The target was a bacterial SET domain-containing protein: MLEVKQSTEKGRGVFTLKSFKKGEIIEKAPVIIIPKSELRAIMTTVLVDYFFQWGREGAIALGYGSLYNHSYKPNAVFILNREDNCILFRALRDIAPGEEVTINYKGKPDRKLPVPFKVVE

The starting antibody Fv, numbered sequentially along each chain, was: VH: QITLKESGPTLVKPTQTLTLTCTFSGFRLRRPGNVLSWIRQPPGKALEWLASISGKDGELNNPSLKSRLTVTKDTSKNQVVLTMTNMDPVDTATYYCARLRIGLGGFAWIDIWGQGTLVTVSS VL: DIQMTQSPSSLSTSVGDRVTITCRASQDIDINLAWYQQKPGKAPKLLIYAGGFEHSGVASRFSGSGSGTDFTFTISSLQPEDVATYFCQQYDSDTWTFGQGTKLEIK

This is the structural model for those sequences.
């Protein structure tokens, strides 16, 4: 249960309406794959701010997946599942209702956090 | 018309504190994926990342220099300020302000650089 | 810190030649590597990211490849305006490091 809220100072962000426990899956977002040959066109559009690195390609995450804000101290992590063409968003700690869900866009907020499955690259 | 301009002293004596200001326009630091970074290049040497700051309370400093660096922001003035203490002649370099784009899923690149300012540290 | 080692340190070749520059990381950085061009007296300019994506407006003769620890930057046919110093940069860790640079000249 997530919502997008606009802030007067911070732009829009994704906020949770429910609690999440550490390790819980917040969202499994399907992706639209952008072939390498089309990335140059995307780089000239607003979509440059919203696509994920997907090996040598790009991906737009559906649902809330491309809308999470960046933080150097995130409360969530994303995990690319290239085999199923989806991105899993997982809580790094307990998240209370009303909190903004944030990720580190670099994808390595905690190298030692256990995950129940292996990200395929 | 995205612009970044570094301003501050060009000559600093050893042990003094350097303060450089980056004034930016044409983008919002609060927008996801926008990060301002300070990077220096000693004459004839490799670029060295100093620090980055995002619109959401995120500051990250090069650990080898962490005790000497402070980066602050004033988004109402479109400014980011680098403070570096106890300057030494080895800190002589061109100091750049740069915009980093952090893309979702691990994309990270510096797409806009300021013109740079040469800071000389000498007696 | 992740050490980035470029080779060669300098290169002199002819217009139309293929140019190859390599960059080695001291540890696995996946594909998280960018290449920059820096002309004398100017700030660096991004050319290639993610080991191989061309940045917007970059000529098709520039390309990158590699993953893990070994990366290659290629100019397929050298042009006079390509005289510059080229740097790799890793962004796998939060503490970014740059290669020493390769100075490219035309004979």
């Amino acid at each position: 249960m997530l919502e997008v809220k606009q802030s007067t100072e911070k732009g829009r962000g994704v906020f949770t309406l429910k609690s999440f426990k550490k390790g819980e899956i917040i969202e499994k977002a399907p992706v639209i794959i952008i072939p390498k040959s089309e990335l140059r066109a995307i780089m000239t559009t607003v979509l440059v701010d919203y696509f994920f690195q997907w090996g040598r390609e790009g991906a737009i995450a559906l649902g809330y997946g491309s809308l999470y804000n960046h933080s150097y101290k995130p409360n969530a992590v994303f995990i690319l599942n290239r085999e199923d063409n989806c991105i899993l968003f997982r809580a790094l700690r307990d998240i209370a209702p009303g909190e903004e869900v944030t990720i580190n866009y670099k994808g390595k907020p905690d190298r030692k956090l256990p995950v129940p499955f292996k990200v395929v690259e | 018309q995205i612009t970044l301009k570094e301003s501050g002293p060009t000559l600093v004596k050893p042990t003094q504190t350097l303060t450089l200001t980056c004034t930016f326009s044409g983008f919002r630091l609060r927008r996801p994926g926008n990060v301002l970074s300070w990077i220096r290049q000693p004459p004839g040497k490799a670029l060295e990342w100093l620090a980055s700051i995002s619109g959401k309370d995120g500051e990250l400093n090069n650990p080898s220099l962490k005790s000497r660096l402070t980066v602050t922001k004033d988004t109402s003035k479109n400014q980011v300020v680098l403070t570096m203490t106890n300057m030494d002649p080895v800190d002589t370099a061109t100091y750049y302000c740069a915009r980093l784009r952090i893309g979702l899923g691990g994309f990270a690149w510096i797409d806009i650089w300021g013109q740079g300012t040469l800071v000389t540290v000498s007696s | 810190d992740i050490q980035m080692t470029q080779s060669p340190s300098s290169l002199s070749t002819s217009v139309g030649d293929r140019v190859t520059i390599t960059c080695r990381a001291s540890q696995d950085i996946d594909i998280n590597l960018a290449w920059y061009q820096q002309k004398p007296g100017k700030a660096p300019k991004l050319l290639i990211y993610a080991g191989g994506f061309e940045h917007s407006g970059v000529a098709s003769r520039f390309s990158g490849s590699g993953s893990g620890t070994d990366f290659t930057f290629t100019i397929s046919s050298l042009q006079p305006e390509d005289v510059a110093t080229y740097f790799c940069q890793q962004y796998d860790s939060d503490t970014w490091t740059f290669g020493q640079g390769t100075k490219l000249e035309i004979k």

All structures and binding effects described here came from computational prediction, not from laboratory measurement.

The first candidate combined heavy-chain R31K, I102V and L104K. R31 had formed a salt bridge with target D49, I102 had touched target H70, Y105 and K106, and L104 had sat among target Y50, F51, F52, S66 and Y105. Predicted affinity was about unchanged, so the start remained the running best. K31 kept the salt bridge and K104 hydrogen-bonded to the target backbone at D49, Y50 and S66, but V102 lost H70, possibly offsetting a gain.

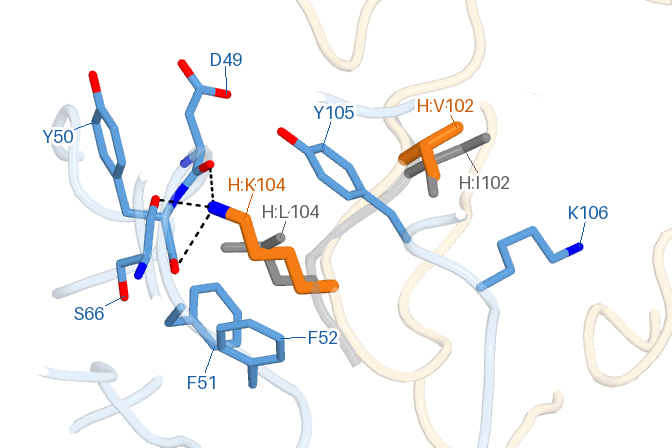
Heavy-chain L104K and I102V are shown with old side chains gray, new ones orange, and target residues including Y50 and Y105 blue. Only one of the repeated predictions is pictured each time, with dashes for its possible hydrogen bonds; the text follows the consensus of the predictions, so the two can differ.

The next candidate paired heavy-chain E59K, G103L and F107E with light-chain D94H. E59 had grazed target Y72, and G103 target F51 and Y105; F107 had rested on target F51 and Q53, and D94 had paired with target K106. The set was predicted to impair binding and gave no reliable pose. Putting a carboxylate against an aromatic surface may have contributed.

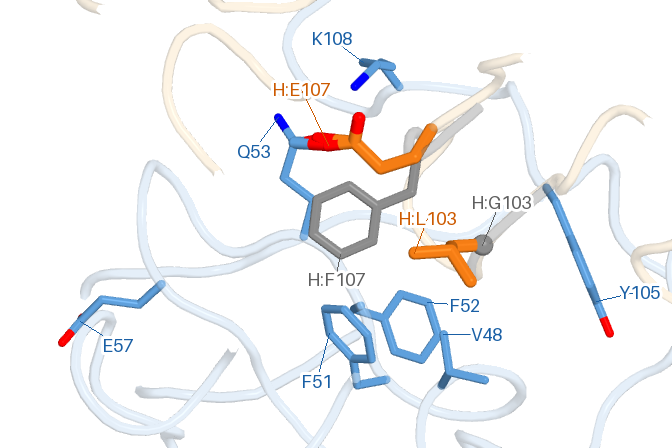
Heavy-chain F107E and G103L appear with target F51, Q53 and Y105.

Heavy-chain R31K and L104K, at target D49 and the aromatic pocket, then returned with light-chain G52F, whose glycine had scarcely reached target K36 and R56. Predicted affinity was higher, and this became the running best. F52 lay against both residues, while the lysines repeated their earlier polar contacts. Comparison with the first candidate suggested a benefit from adding light-chain F52, retaining heavy-chain I102, or both.

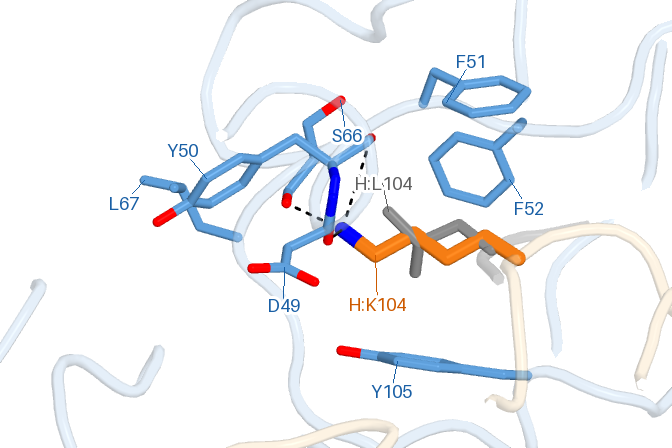
Heavy-chain L104K is shown among target D49, Y50, S66 and Y105.

On that background came heavy-chain R30S, G33N and G103L. R30 had paired with target E9, and both glycines had brushed target Y105. Predicted binding held level, and the set was not kept. S30 touched E9, N33 hydrogen-bonded to target D49 and L103 met target V48, perhaps balancing the lost salt bridge and backbone bonds lost elsewhere.

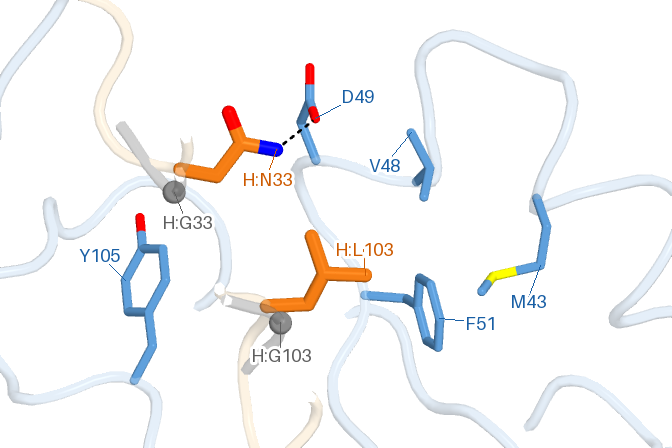
Heavy-chain G103L and G33N appear beside target V48 and D49.

Heavy-chain K31S, R101Y and K104W replaced two salt-bridge partners of target D49 and the lysine in the aromatic pocket. Predicted affinity was far lower. No dependable pose emerged, but losing positive charge around D49 and crowding the pocket were both plausible causes.

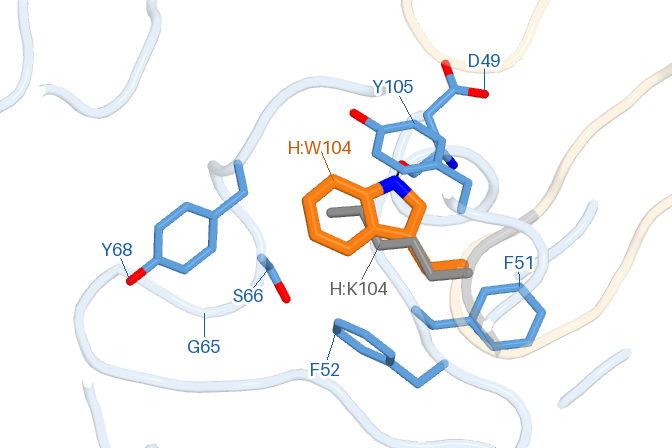
Heavy-chain K104W is drawn with target D49, F52, S66 and Y105.

Another candidate joined heavy-chain F107Y to light-chain Q27Y and F52D. F107 had contacted target F51 and Q53, F52 had contacted target K36 and R56, and Q27 had no stable partner. Predicted affinity barely moved, leaving the running best in place. Y107 preserved its packing, Y27 stayed unengaged and D52 formed salt bridges with K36 and R56, suggesting that this basic patch accepted either a ring or an acid.

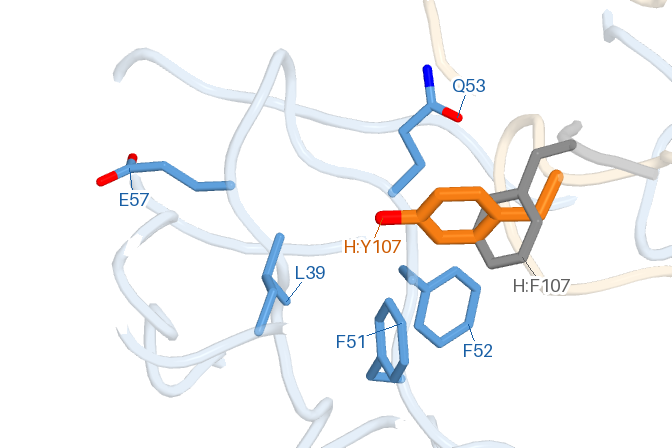
Heavy-chain F107Y appears with target L39, F51 and Q53.

Heavy-chain D57W and light-chain I31Y and D94Y altered, respectively, a hydrogen bond to target S71, packing against target Q53 and a salt bridge to target K106. Together they were predicted to impair binding. The binder shifted, with W57 against target Y105 and F117 and both tyrosines making only glancing contact. The added bulk apparently did not repay the lost polar interactions.

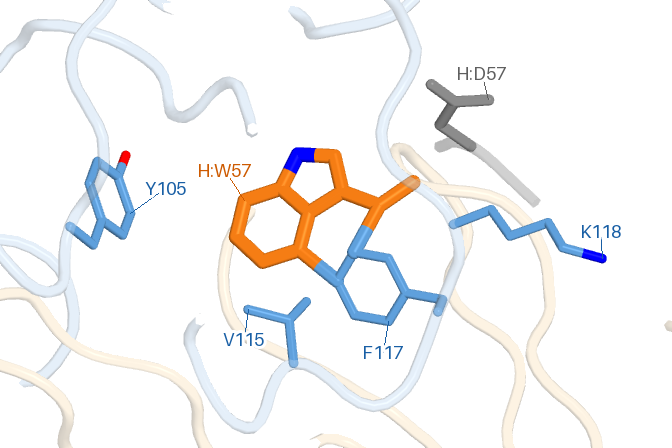
Heavy-chain D57W is shown near target Y105 and F117, with the old binder overlaid on the new pose.

Heavy-chain V35A and E59K came with light-chain D92Y. V35 had skimmed target Y72, D92 had skimmed target R111 and K112, and E59 had no consistent contact. The prediction was essentially neutral, and nothing was carried forward. In a shifted pose, A35 met target F117, K59 made a backbone hydrogen bond with target K118, and Y92 remained peripheral. Heavy-chain I102 lost target Y72 and Y105, which may have cancelled any gain.

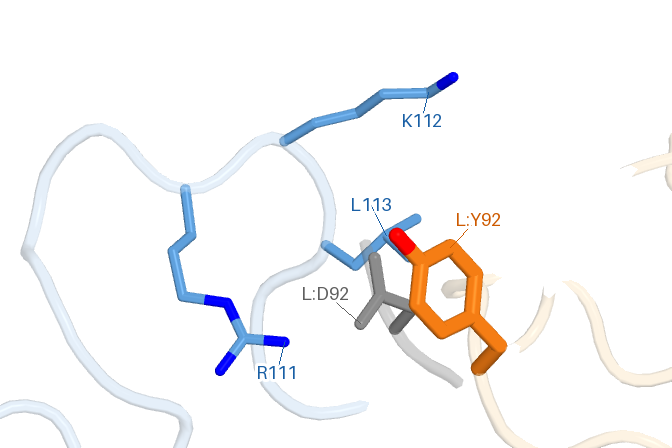
Light-chain D92Y appears beside target R111, K112 and L113.

Light-chain I29E, D30G, I31T and D92N followed. D30 had formed a salt bridge with target R111 and I31 had leaned on target Q53, while the others had little or no contact. Predicted affinity stayed similar, and the running best stood. The pose moved, the salt bridge disappeared and T31 hydrogen-bonded to Q53, suggesting an adaptable edge of the interface.

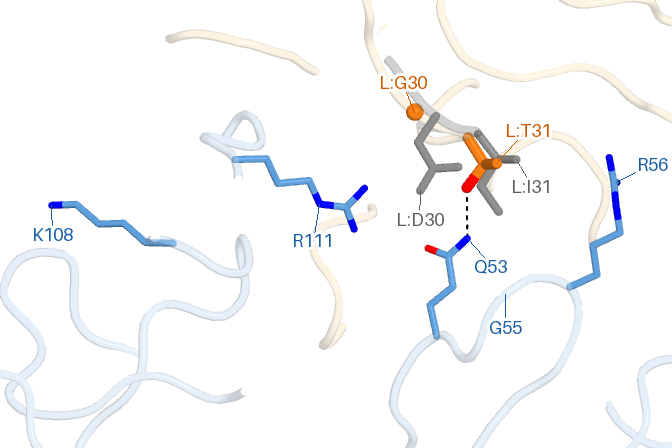
Light-chain I31T and D30G are drawn with target Q53 and R111.

The next candidate carried heavy-chain R30S, G33V, G58S and R101H. The arginines had paired with target E9 and D49, and the glycines had only grazed target Y105 and Y72. It was predicted to improve binding greatly and became the running best. S30 touched target K10 and V33 touched D49, while S58 and H101 packed against target Y72 and V48, respectively, and hydrogen-bonded to their backbones. Heavy-chain V35 and S52 also closed onto Y72. A closer fit probably outweighed the lost salt bridges, though no single replacement could be credited.

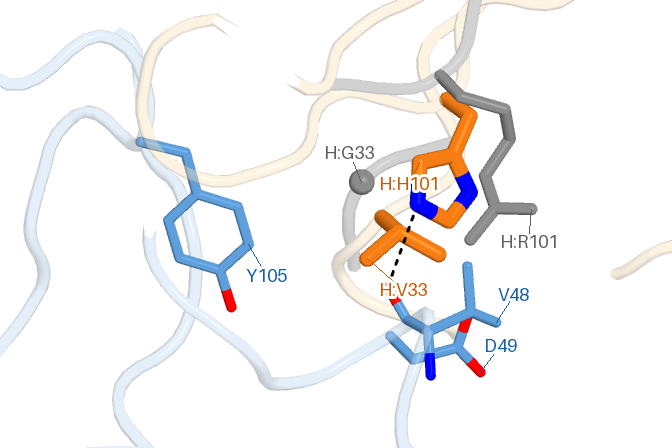
Heavy-chain R101H and G33V appear with target V48, D49 and Y105.

Heavy-chain S54K, L60I and G105M were then tried with light-chain D30Y. S54 had brushed target H70, L60 had rested on target Y72, G105 had bonded backbone to backbone with target Y105, and D30 had hydrogen-bonded to target Q53. Predicted affinity was much lower. Without a trustworthy pose the cause was unclear, although position 105 may have lacked room for a side chain.

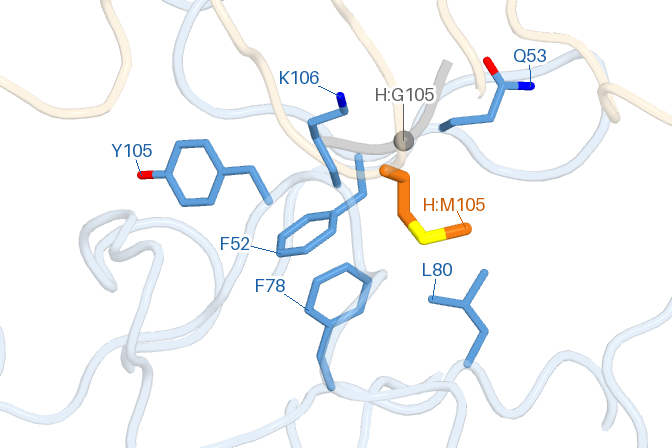
Heavy-chain G105M is shown near target F52, Y105 and K106.

Heavy-chain K31R, S54Y, S58N and K104N changed residues that had contacted target D49, H70 (lightly), Y72 and the aromatic pocket, respectively. They were predicted to impair binding severely. In the altered pose N104 still occupied the pocket and Y54 reached Y72, but R31 nearly left D49, and heavy-chain positions 35, 52 and 58 lost Y72. Since arginine at 31 had been tolerated earlier, disruption around Y72 seemed a likelier explanation.

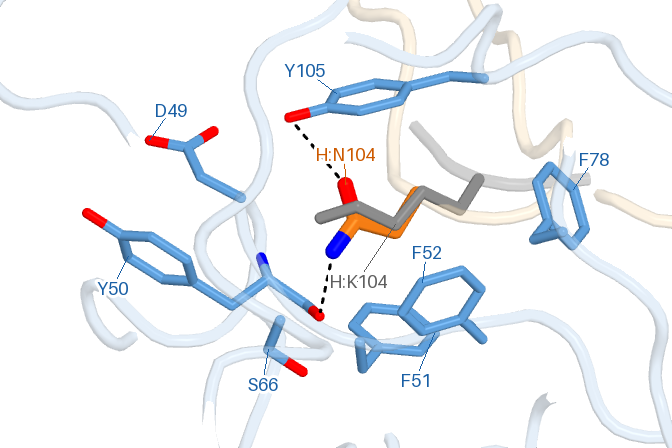
Heavy-chain K104N is drawn among target Y50, F52 and Y105.

Heavy-chain P32S and V35E accompanied light-chain E54L. P32 had lain against target N69 and Y105, V35 had touched target Y72, and E54 had held target R40 through a salt bridge and a backbone hydrogen bond. Predicted affinity was lower. S32 hydrogen-bonded to target N69 and H70, and E35 to Y72, but L54 hardly reached R40. That loss, with looser contact from heavy-chain S52 and S58 to Y72, may have outweighed the new bonds.

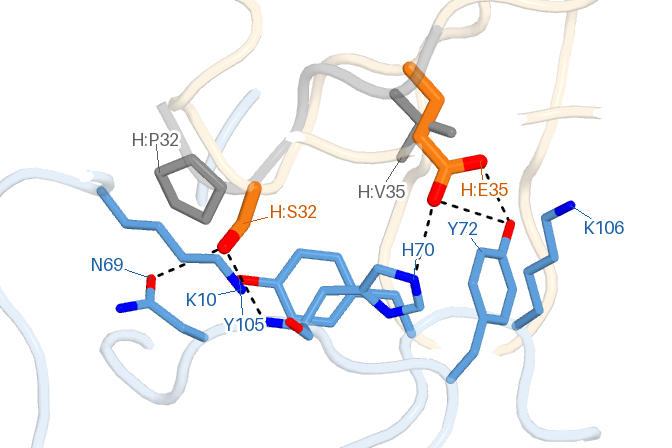
Heavy-chain P32S and V35E appear with target N69, H70 and Y72.

Heavy-chain V33N, K56D and F107D replaced a valine against target D49, a lysine engaging target K10, N69 and E100, and a ring spanning target L39, M43, F51 and Q53. The candidate was predicted to impair binding sharply. The binder moved, leaving N33 on target Y105, D56 on target S71 and D107 with only Q53. Charge reversal near E100 and lost hydrophobic packing were both likely costs.

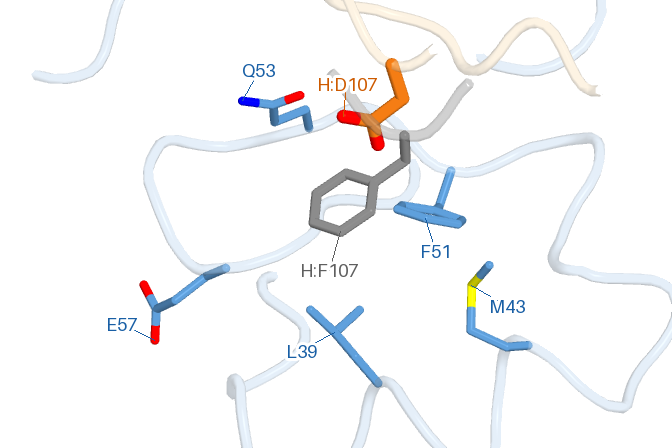
Heavy-chain F107D is shown with target L39, M43, F51 and Q53.

The best design overall, with far higher predicted affinity than the start, carried heavy-chain R30S, K31 in place of R31, G33V, G58S, R101H and L104K, plus light-chain G52F: VH: QITLKESGPTLVKPTQTLTLTCTFSGFRLSKPVNVLSWIRQPPGKALEWLASISGKDSELNNPSLKSRLTVTKDTSKNQVVLTMTNMDPVDTATYYCARLHIGKGGFAWIDIWGQGTLVTVSS VL: DIQMTQSPSSLSTSVGDRVTITCRASQDIDINLAWYQQKPGKAPKLLIYAGFFEHSGVASRFSGSGSGTDFTFTISSLQPEDVATYFCQQYDSDTWTFGQGTKLEIK

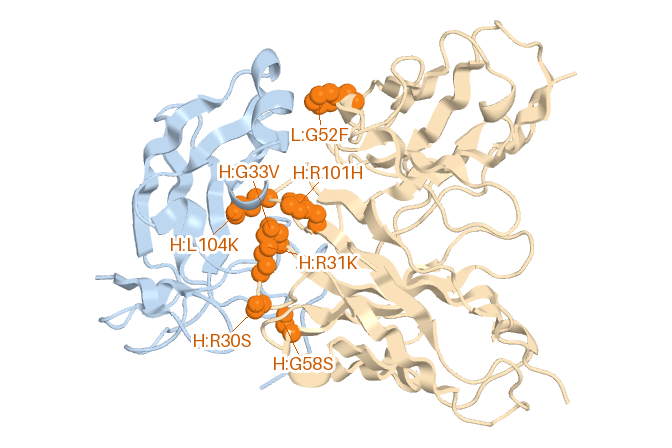
The whole final complex shows the target in pale blue, the binder in pale orange and the changed side chains as orange spheres.

The predictions favored an interface centered on the third heavy-chain loop: H101 against target V48 and D49, I102 against target H70, Y72 and Y105, lysine or leucine at 104 in the aromatic pocket, glycine at 105, and phenylalanine or tyrosine at 107. Around it, they favored basic heavy-chain residues at 31 and 56 for target D49 and E100, compact P32 and V33, and heavy-chain V35, S52, S58 and L60 surrounding target Y72. Light-chain position 52 accepted a ring or an acid, and the best design kept acids at light-chain 54 and 94.

The predictions disfavored candidates with acids at heavy-chain 35, 56 or 107, large side chains at heavy-chain 54, 57 or 105, tryptophan or asparagine at heavy-chain 104, or loss of either light-chain acid. Because every candidate combined several replacements, each of these single-position preferences remained an inference.